The binder covered a patch of protein-L-isoaspartate O-methyltransferase, from the bacterial candidate phyla, made up of an exposed strand edge and the helices and loops beside it. All effects on binding described here came from structure prediction, as did the structures themselves, and none from a laboratory test.

Target sequence: MTNESLIEELKREGYLKTPRIIEAFLSVDRRDFVPKELADESYRNTALPIGEGQTISQPLVVAFMLELLKPRAGQKMLDIGTGSGWVAGLLAELAGERGRVVSVERIAELSRAANKRLAPYGFVERGMLSLVLGDGTKGWPPEAPYDRIIAAAAGTSIPASWKEQLAVGGRIVAPMGSRIVMLEKRKDGGFREEAHEGFSFVPLIGDSK

Starting binder sequence: MKDWFVYILDANMPDFGGNFDVDIMVILIEAPDDATEEEVREIAEKKAKKFLKFRGLDPSKYRLELEEDR

Modelled complex:
Amino acid sequence: MTNESLIEELKREGYLKTPRIIEAFLSVDRRDFVPKELADESYRNTALPIGEGQTISQPLVVAFMLELLKPRAGQKMLDIGTGSGWVAGLLAELAGERGRVVSVERIAELSRAANKRLAPYGFVERGMLSLVLGDGTKGWPPEAPYDRIIAAAAGTSIPASWKEQLAVGGRIVAPMGSRIVMLEKRKDGGFREEAHEGFSFVPLIGDSK
Amino acid sequence: MKDWFVYILDANMPDFGGNFDVDIMVILIEAPDDATEEEVREIAEKKAKKFLKFRGLDPSKYRLELEEDR
């Protein structure tokens, strides 16, 4: 199993379509974000454990969520739940040098591991990516508003803070129950919503307290 | 060369303590194995200032805590 064969599978099944997102999957290699003891499993289309009761998300789910999110070069983006750092790296690649990405992780050990895994890519050193240790349900107000917000962990609702920190015309993509939802902020402050069924997610820490 | 985590916190925040309820930016730096604490802090301050400026954040609003990667 190779990164290329995983990508071809995702394309064939209709989950990965946009050339720039495909190139990001090629450039930000999932294997760099998988624990060494699981290296041979890196390109399986499954979530994998990364410690602290957390996982690196299934490639299919990541591809699907990014295609809904429609990230563009130059945008400011917020990633909730850094986890392994893989999605944060994908977003930094997609945003490019003129873009800005913030990725928030509540678990210090995961944040430190993600920092180390991302270091060879240079995103943080070049100021393209900021790794924040904190409560993701609060977003990251100092750099708001964001054009794109994505969360890997399931919540019971979309936090008001994420909606407030979203730019007009921006998108939030997040799990909500067994669904992946997309919210797009309209000029009048309302939201257009899409809901996609058939997914299972780990709850966002802080959602119930 | 050793790695160090640089925690970038609100300048008005008291001691970090390692278990924090407020949001903290984290960057990774390298320093020589034999660098003194002051030398590591000088490297960290330079890198954090550059990082904050790239992000459009005012460096005077932040202070640093350091942790050697073990």

The binder's second strand paired with the target's L131 and L133. Its first and third strands faced the target's helical R112 and K116, while its helix reached target R100, V124 and G127. Each candidate was made from, and compared with, the best design so far, called the template.

Relative to the starting design, I24V with R63Y made the predicted interaction stronger, and this candidate became the template. On the second strand, valine kept isoleucine's backbone hydrogen bonding to target L133. Position 63, on the third strand, had no steady target contact either way, so the contacts did not explain the gain.

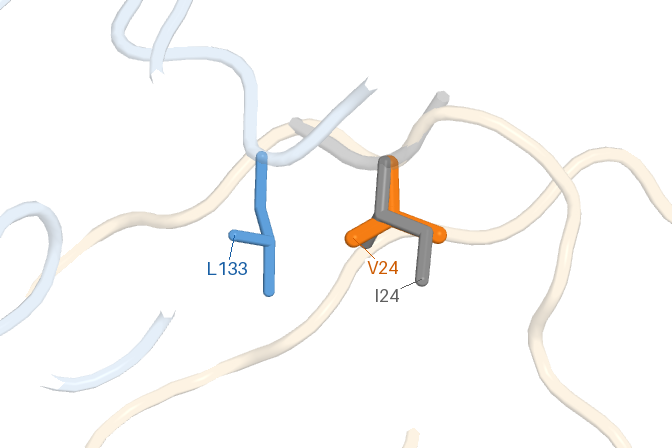
I24V beside target L133, with the old side chain gray, the new one orange and target residues blue. Dashes in these pictures mark polar contacts in a single prediction; the discussion ignores those that don't recur across predictions.

Together, V40A and F54L left predicted binding about level, so the template stayed. Both lay in the binder's helix, where position 40 made no lasting target contact. Leucine at 54 preserved the backbone hydrogen bond to target R100 and the packing against R126 and G127, suggesting that an aromatic ring was dispensable there.

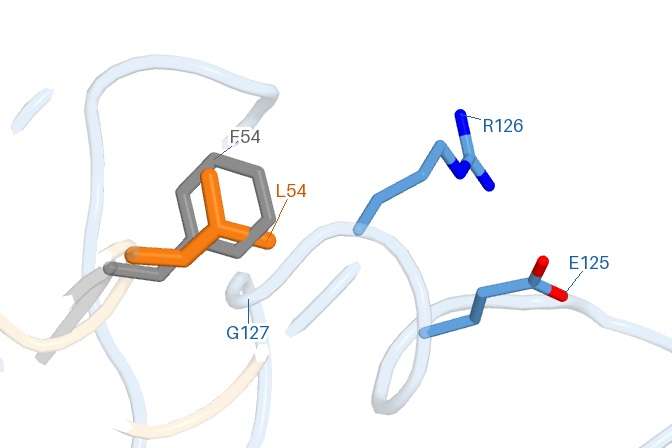
F54L with target E125, R126 and G127.

With F5Y, R55E and D69Y in place, predicted binding fell sharply, and the candidate was dropped. No reliable arrangement of the complex emerged. In the template, F5 had rested against target R112 and K116, D69 had formed a salt bridge with K116, and R55 had bonded to target backbone and E143. Reversing the charge near E143 was one plausible cause.

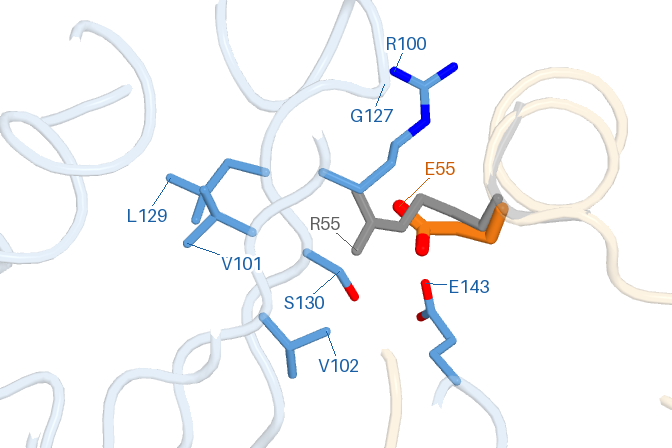
R55E, laid onto the earlier design's pose, with target R100, V101, V102, G127, L129, S130 and E143.

The V24I and V26W candidate was expected to bind far less tightly and was set aside. Both positions kept their strand pairing. Tryptophan reached target S111, R112 and L131, but the backbone bond from position 26 to N115 vanished, as did the binder helix's packing through F51 on V124 and F54 on R126. The bulky ring may have levered the binder out of position.

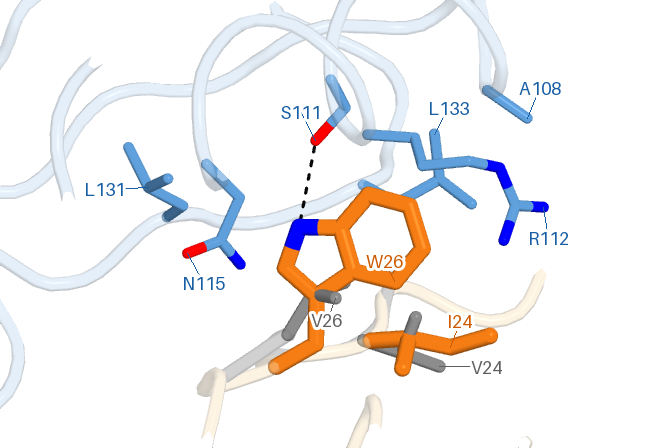
V26W and V24I with target A108, S111, R112, N115, L131 and L133.

Given D23E, F51H and E67N, the complex was predicted to form much less readily, leaving the template unchanged. The longer acid at loop position 23 lost the hydrogen bond to target D135's backbone. Histidine traded the helix's packing on target V124 for hydrogen bonds to V124 and S130, while neutral N67 gave up the third strand's salt bridge to R112. Any of these losses could have mattered.

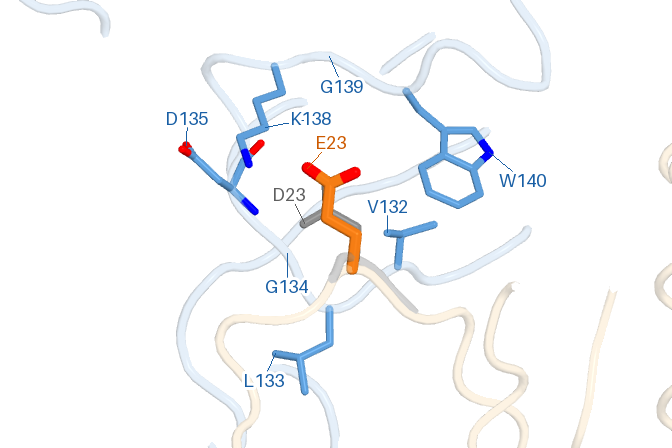
D23E with target V132, L133, G134, D135, K138, G139 and W140.

When D23E and L28A were modeled, the complex was greatly destabilized, and neither was kept. The binder could not be placed with confidence. Alanine probably could not replace leucine's packing from the second strand against target K116, and glutamate may again have been too long for the bond to D135.

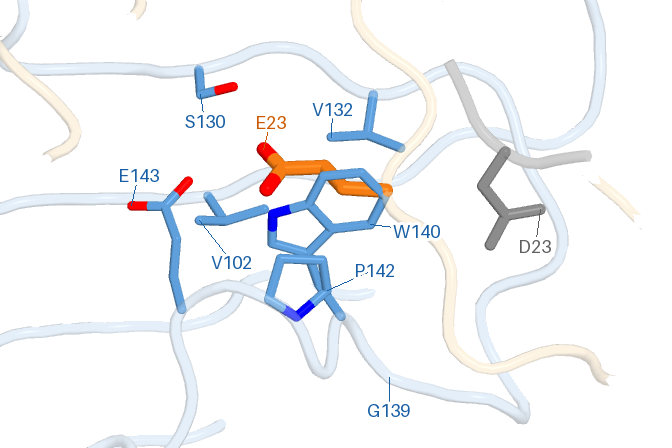
D23E, laid onto the earlier design's pose, with target V102, S130, V132, G139, W140, P142 and E143.

Relative to the template, L9A, F20P and F54L made the predicted interaction stronger, and all were carried forward. Neither first-strand position 9 nor loop position 20 steadily touched the target. L54 retained target R100 and G127 but lost R126. Its neighbor R55 gained hydrogen bonds to target V124, L129 and S130 while losing V101, and some packing by D23 and I27 disappeared. Since F54L had appeared in a neutral candidate, changes to the binder's own fold may have contributed.

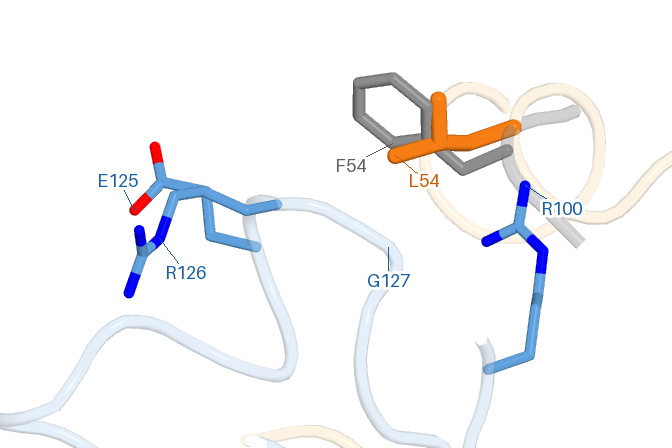
F54L with target R100, E125, R126 and G127.

The pair M25Q and L54A pushed predicted binding downward and was discarded. On the second strand, glutamine still lay against target W140, though its polar amide may have suited that ring less than methionine did. Alanine lost position 54's contacts with target R100 and G127, suggesting that it was too small.

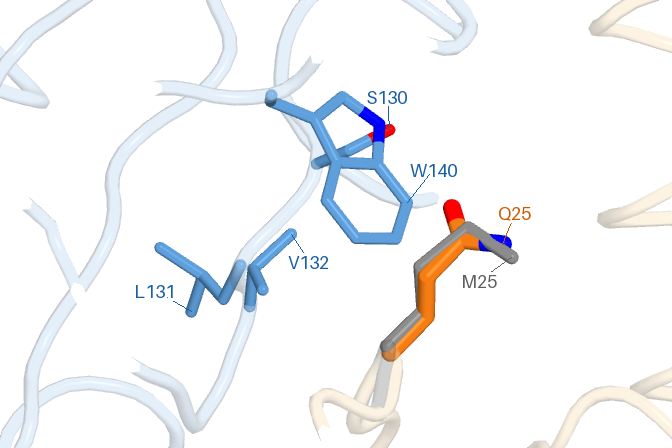
M25Q with target S130, L131, V132 and W140.

With D23N and V24I in place, predicted binding fell, so the template stood. Asparagine kept the bond to target D135 and added packing on V132 and W140, but could not keep the salt bridge to K138, which binder D21 took up. Isoleucine retained strand pairing yet lost valine's packing on target L133. Either the charge or the fit could have been responsible.

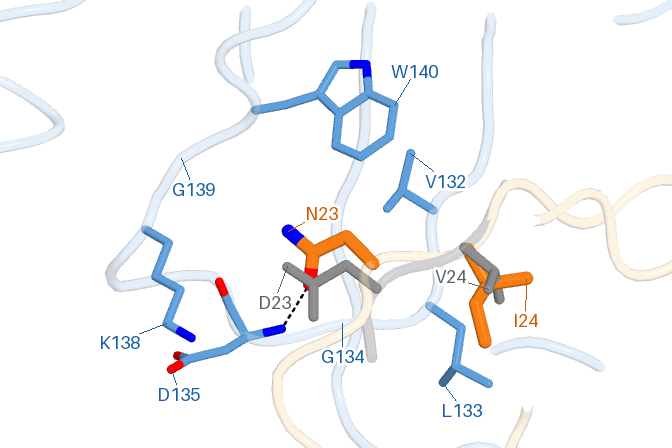
D23N and V24I with target V132, L133, G134, D135, K138, G139 and W140.

The Y7F, L57V and E67D candidate was expected to bind much more weakly and went no further. Its placement was uncertain. Phenylalanine lacked the hydroxyl with which first-strand Y7 had presumably bonded to target R112, and aspartate shortened the acid reaching that same arginine. Loop residue L57 had only grazed target P142, making the R112 contacts the likelier explanation.

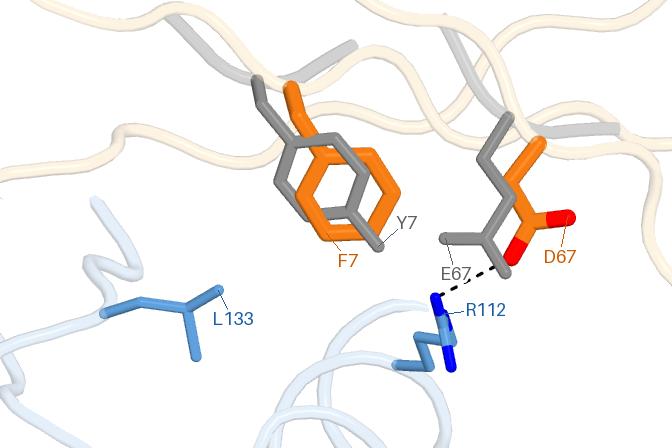
Y7F and E67D with target R112 and L133.

Given M25Y, L54K and R55M, the complex was predicted to form far less readily, and the template was retained. Tyrosine added hydrogen bonds to target W140 and E143, but K54 merely brushed E125 through G127. Methionine at 55 packed only on target R100, losing arginine's hydrogen bonds to V124, L129 and S130. The strand's new contacts apparently could not make up for a loosened helix.

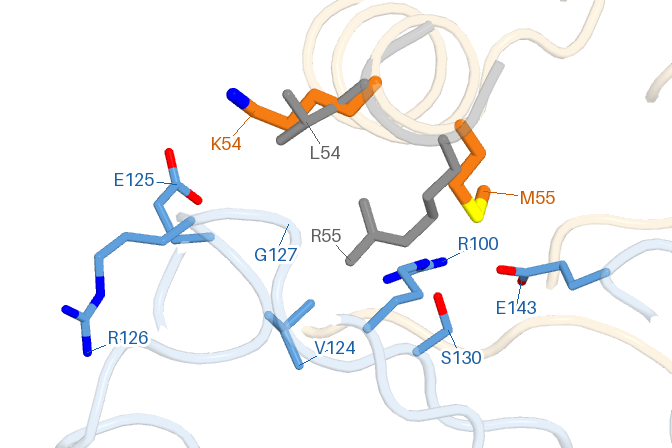
R55M and L54K with target R100, V124, E125, R126, G127, S130 and E143.

When V26K and R55F were modeled, the complex was severely destabilized, and this candidate was abandoned. No dependable binding position was found. Lysine put a charge where valine had packed on hydrophobic target L133, and phenylalanine could donate none of arginine's side-chain hydrogen bonds. Either mismatch might have sufficed.

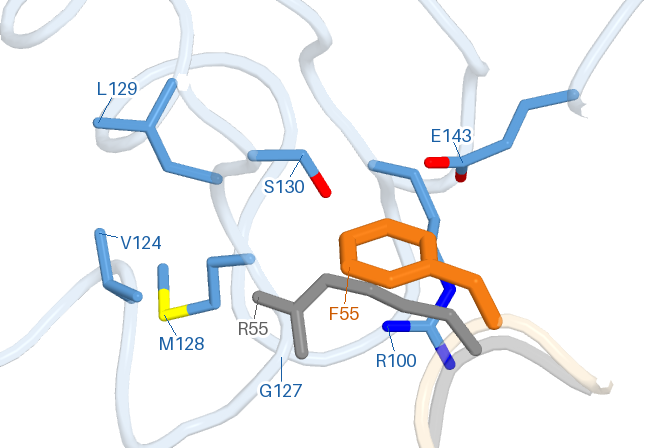
R55F, laid onto the earlier design's pose, with target R100, V124, G127, M128, L129, S130 and E143.

Relative to the template, Y7D, D23E and L54W made the predicted interaction far weaker, and none was adopted. The new contacts could not be trusted. Aspartate may have been too short to replace Y7 at target R112, and tryptophan too large beside G127. D23E had again accompanied a large loss, though it was never tried alone.

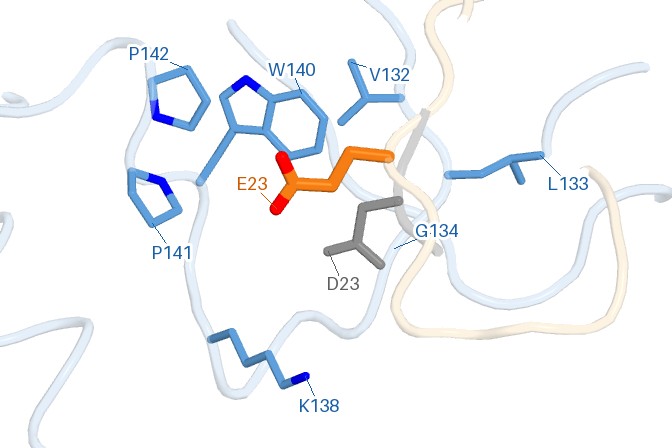
D23E with target V132, L133, G134, K138, W140, P141 and P142.

Together, A11K and E42K pushed predicted binding upward, giving a new template. Neither loop position 11 nor helix position 42 held a target contact before or after. Elsewhere, I27 regained target V124, V24 lost its packing on L133, and R55 exchanged bonds to the backbone of V124 and L129 for V101 and G127. The added positive charge may have acted indirectly, but the contacts offered no clear explanation.

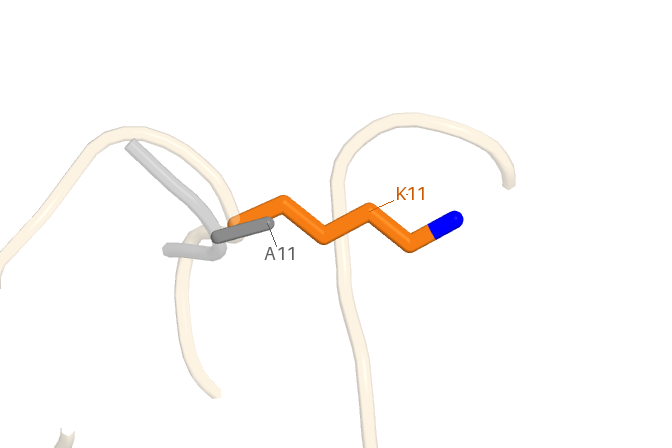
A11K, with no target residue close enough to be drawn.

With Y7L, R55T and E67K in place, predicted binding fell steeply, and the template was kept. The binder shifted, bringing L7 to target S178, K67 to target F199, and T55 to the target's G53 and Q54. Both bonds to target R112 and the whole R55 network were gone, probably leaving too little to hold the original site.

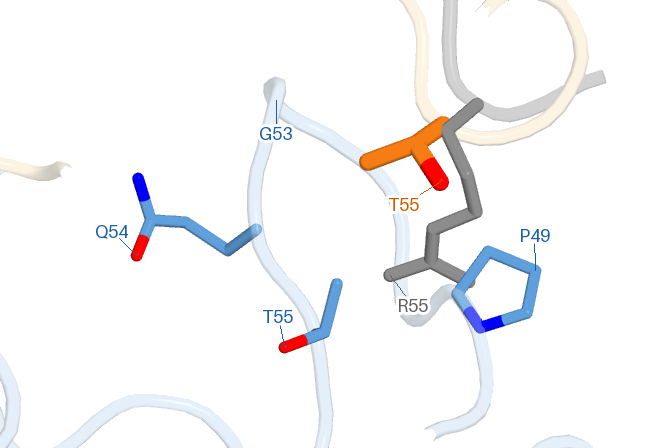
R55T, with the old binder laid onto the new pose, beside target P49, G53, Q54 and T55.

The best design carried L9A, A11K, F20P, I24V, E42K, F54L and R63Y. It was predicted to bind far better than the start, with a confidently modeled interface.

Final binder sequence: MKDWFVYIADKNMPDFGGNPDVDVMVILIEAPDDATEEEVRKIAEKKAKKFLKLRGLDPSKYYLELEEDR

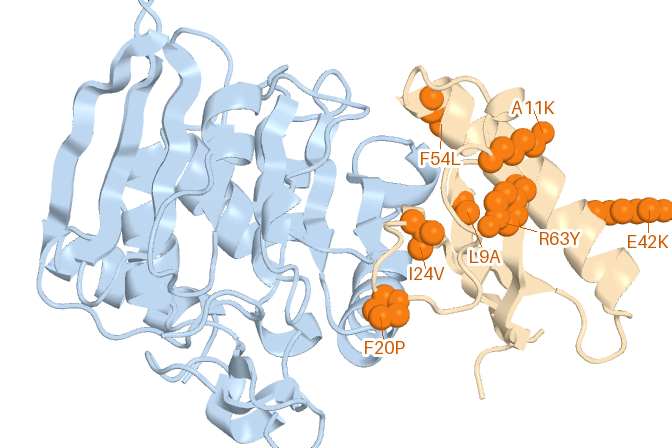
The whole final complex, with the target pale blue, the binder pale orange and side chains that differ from the start as orange spheres.

Because replacements always came in groups, preferences at single positions remained inferences. The predictions favored a binder strand paired with target L131 and L133, with compact valines at 24 and 26, M25 against target W140, and I27 and L28 covering V124 and K116. On one flank, they favored Y7 and E67 bonding to target R112, supported by F5 and by acidic D69 at K116. On the other, they favored hydrophobic F51 on target V124, leucine or phenylalanine at 54, and arginine at 55 to bond with target backbone and E143, despite the like charge of nearby R100. Aspartate at 23 suited the target's loop at D135.

The changes to avoid, by these predictions, were bulk or charge at 26, a longer acid at 23, loss of R55 and disruption of the partners of target R112. The predicted gains came from keeping those anchors while making conservative replacements at the interface and changing positions outside it.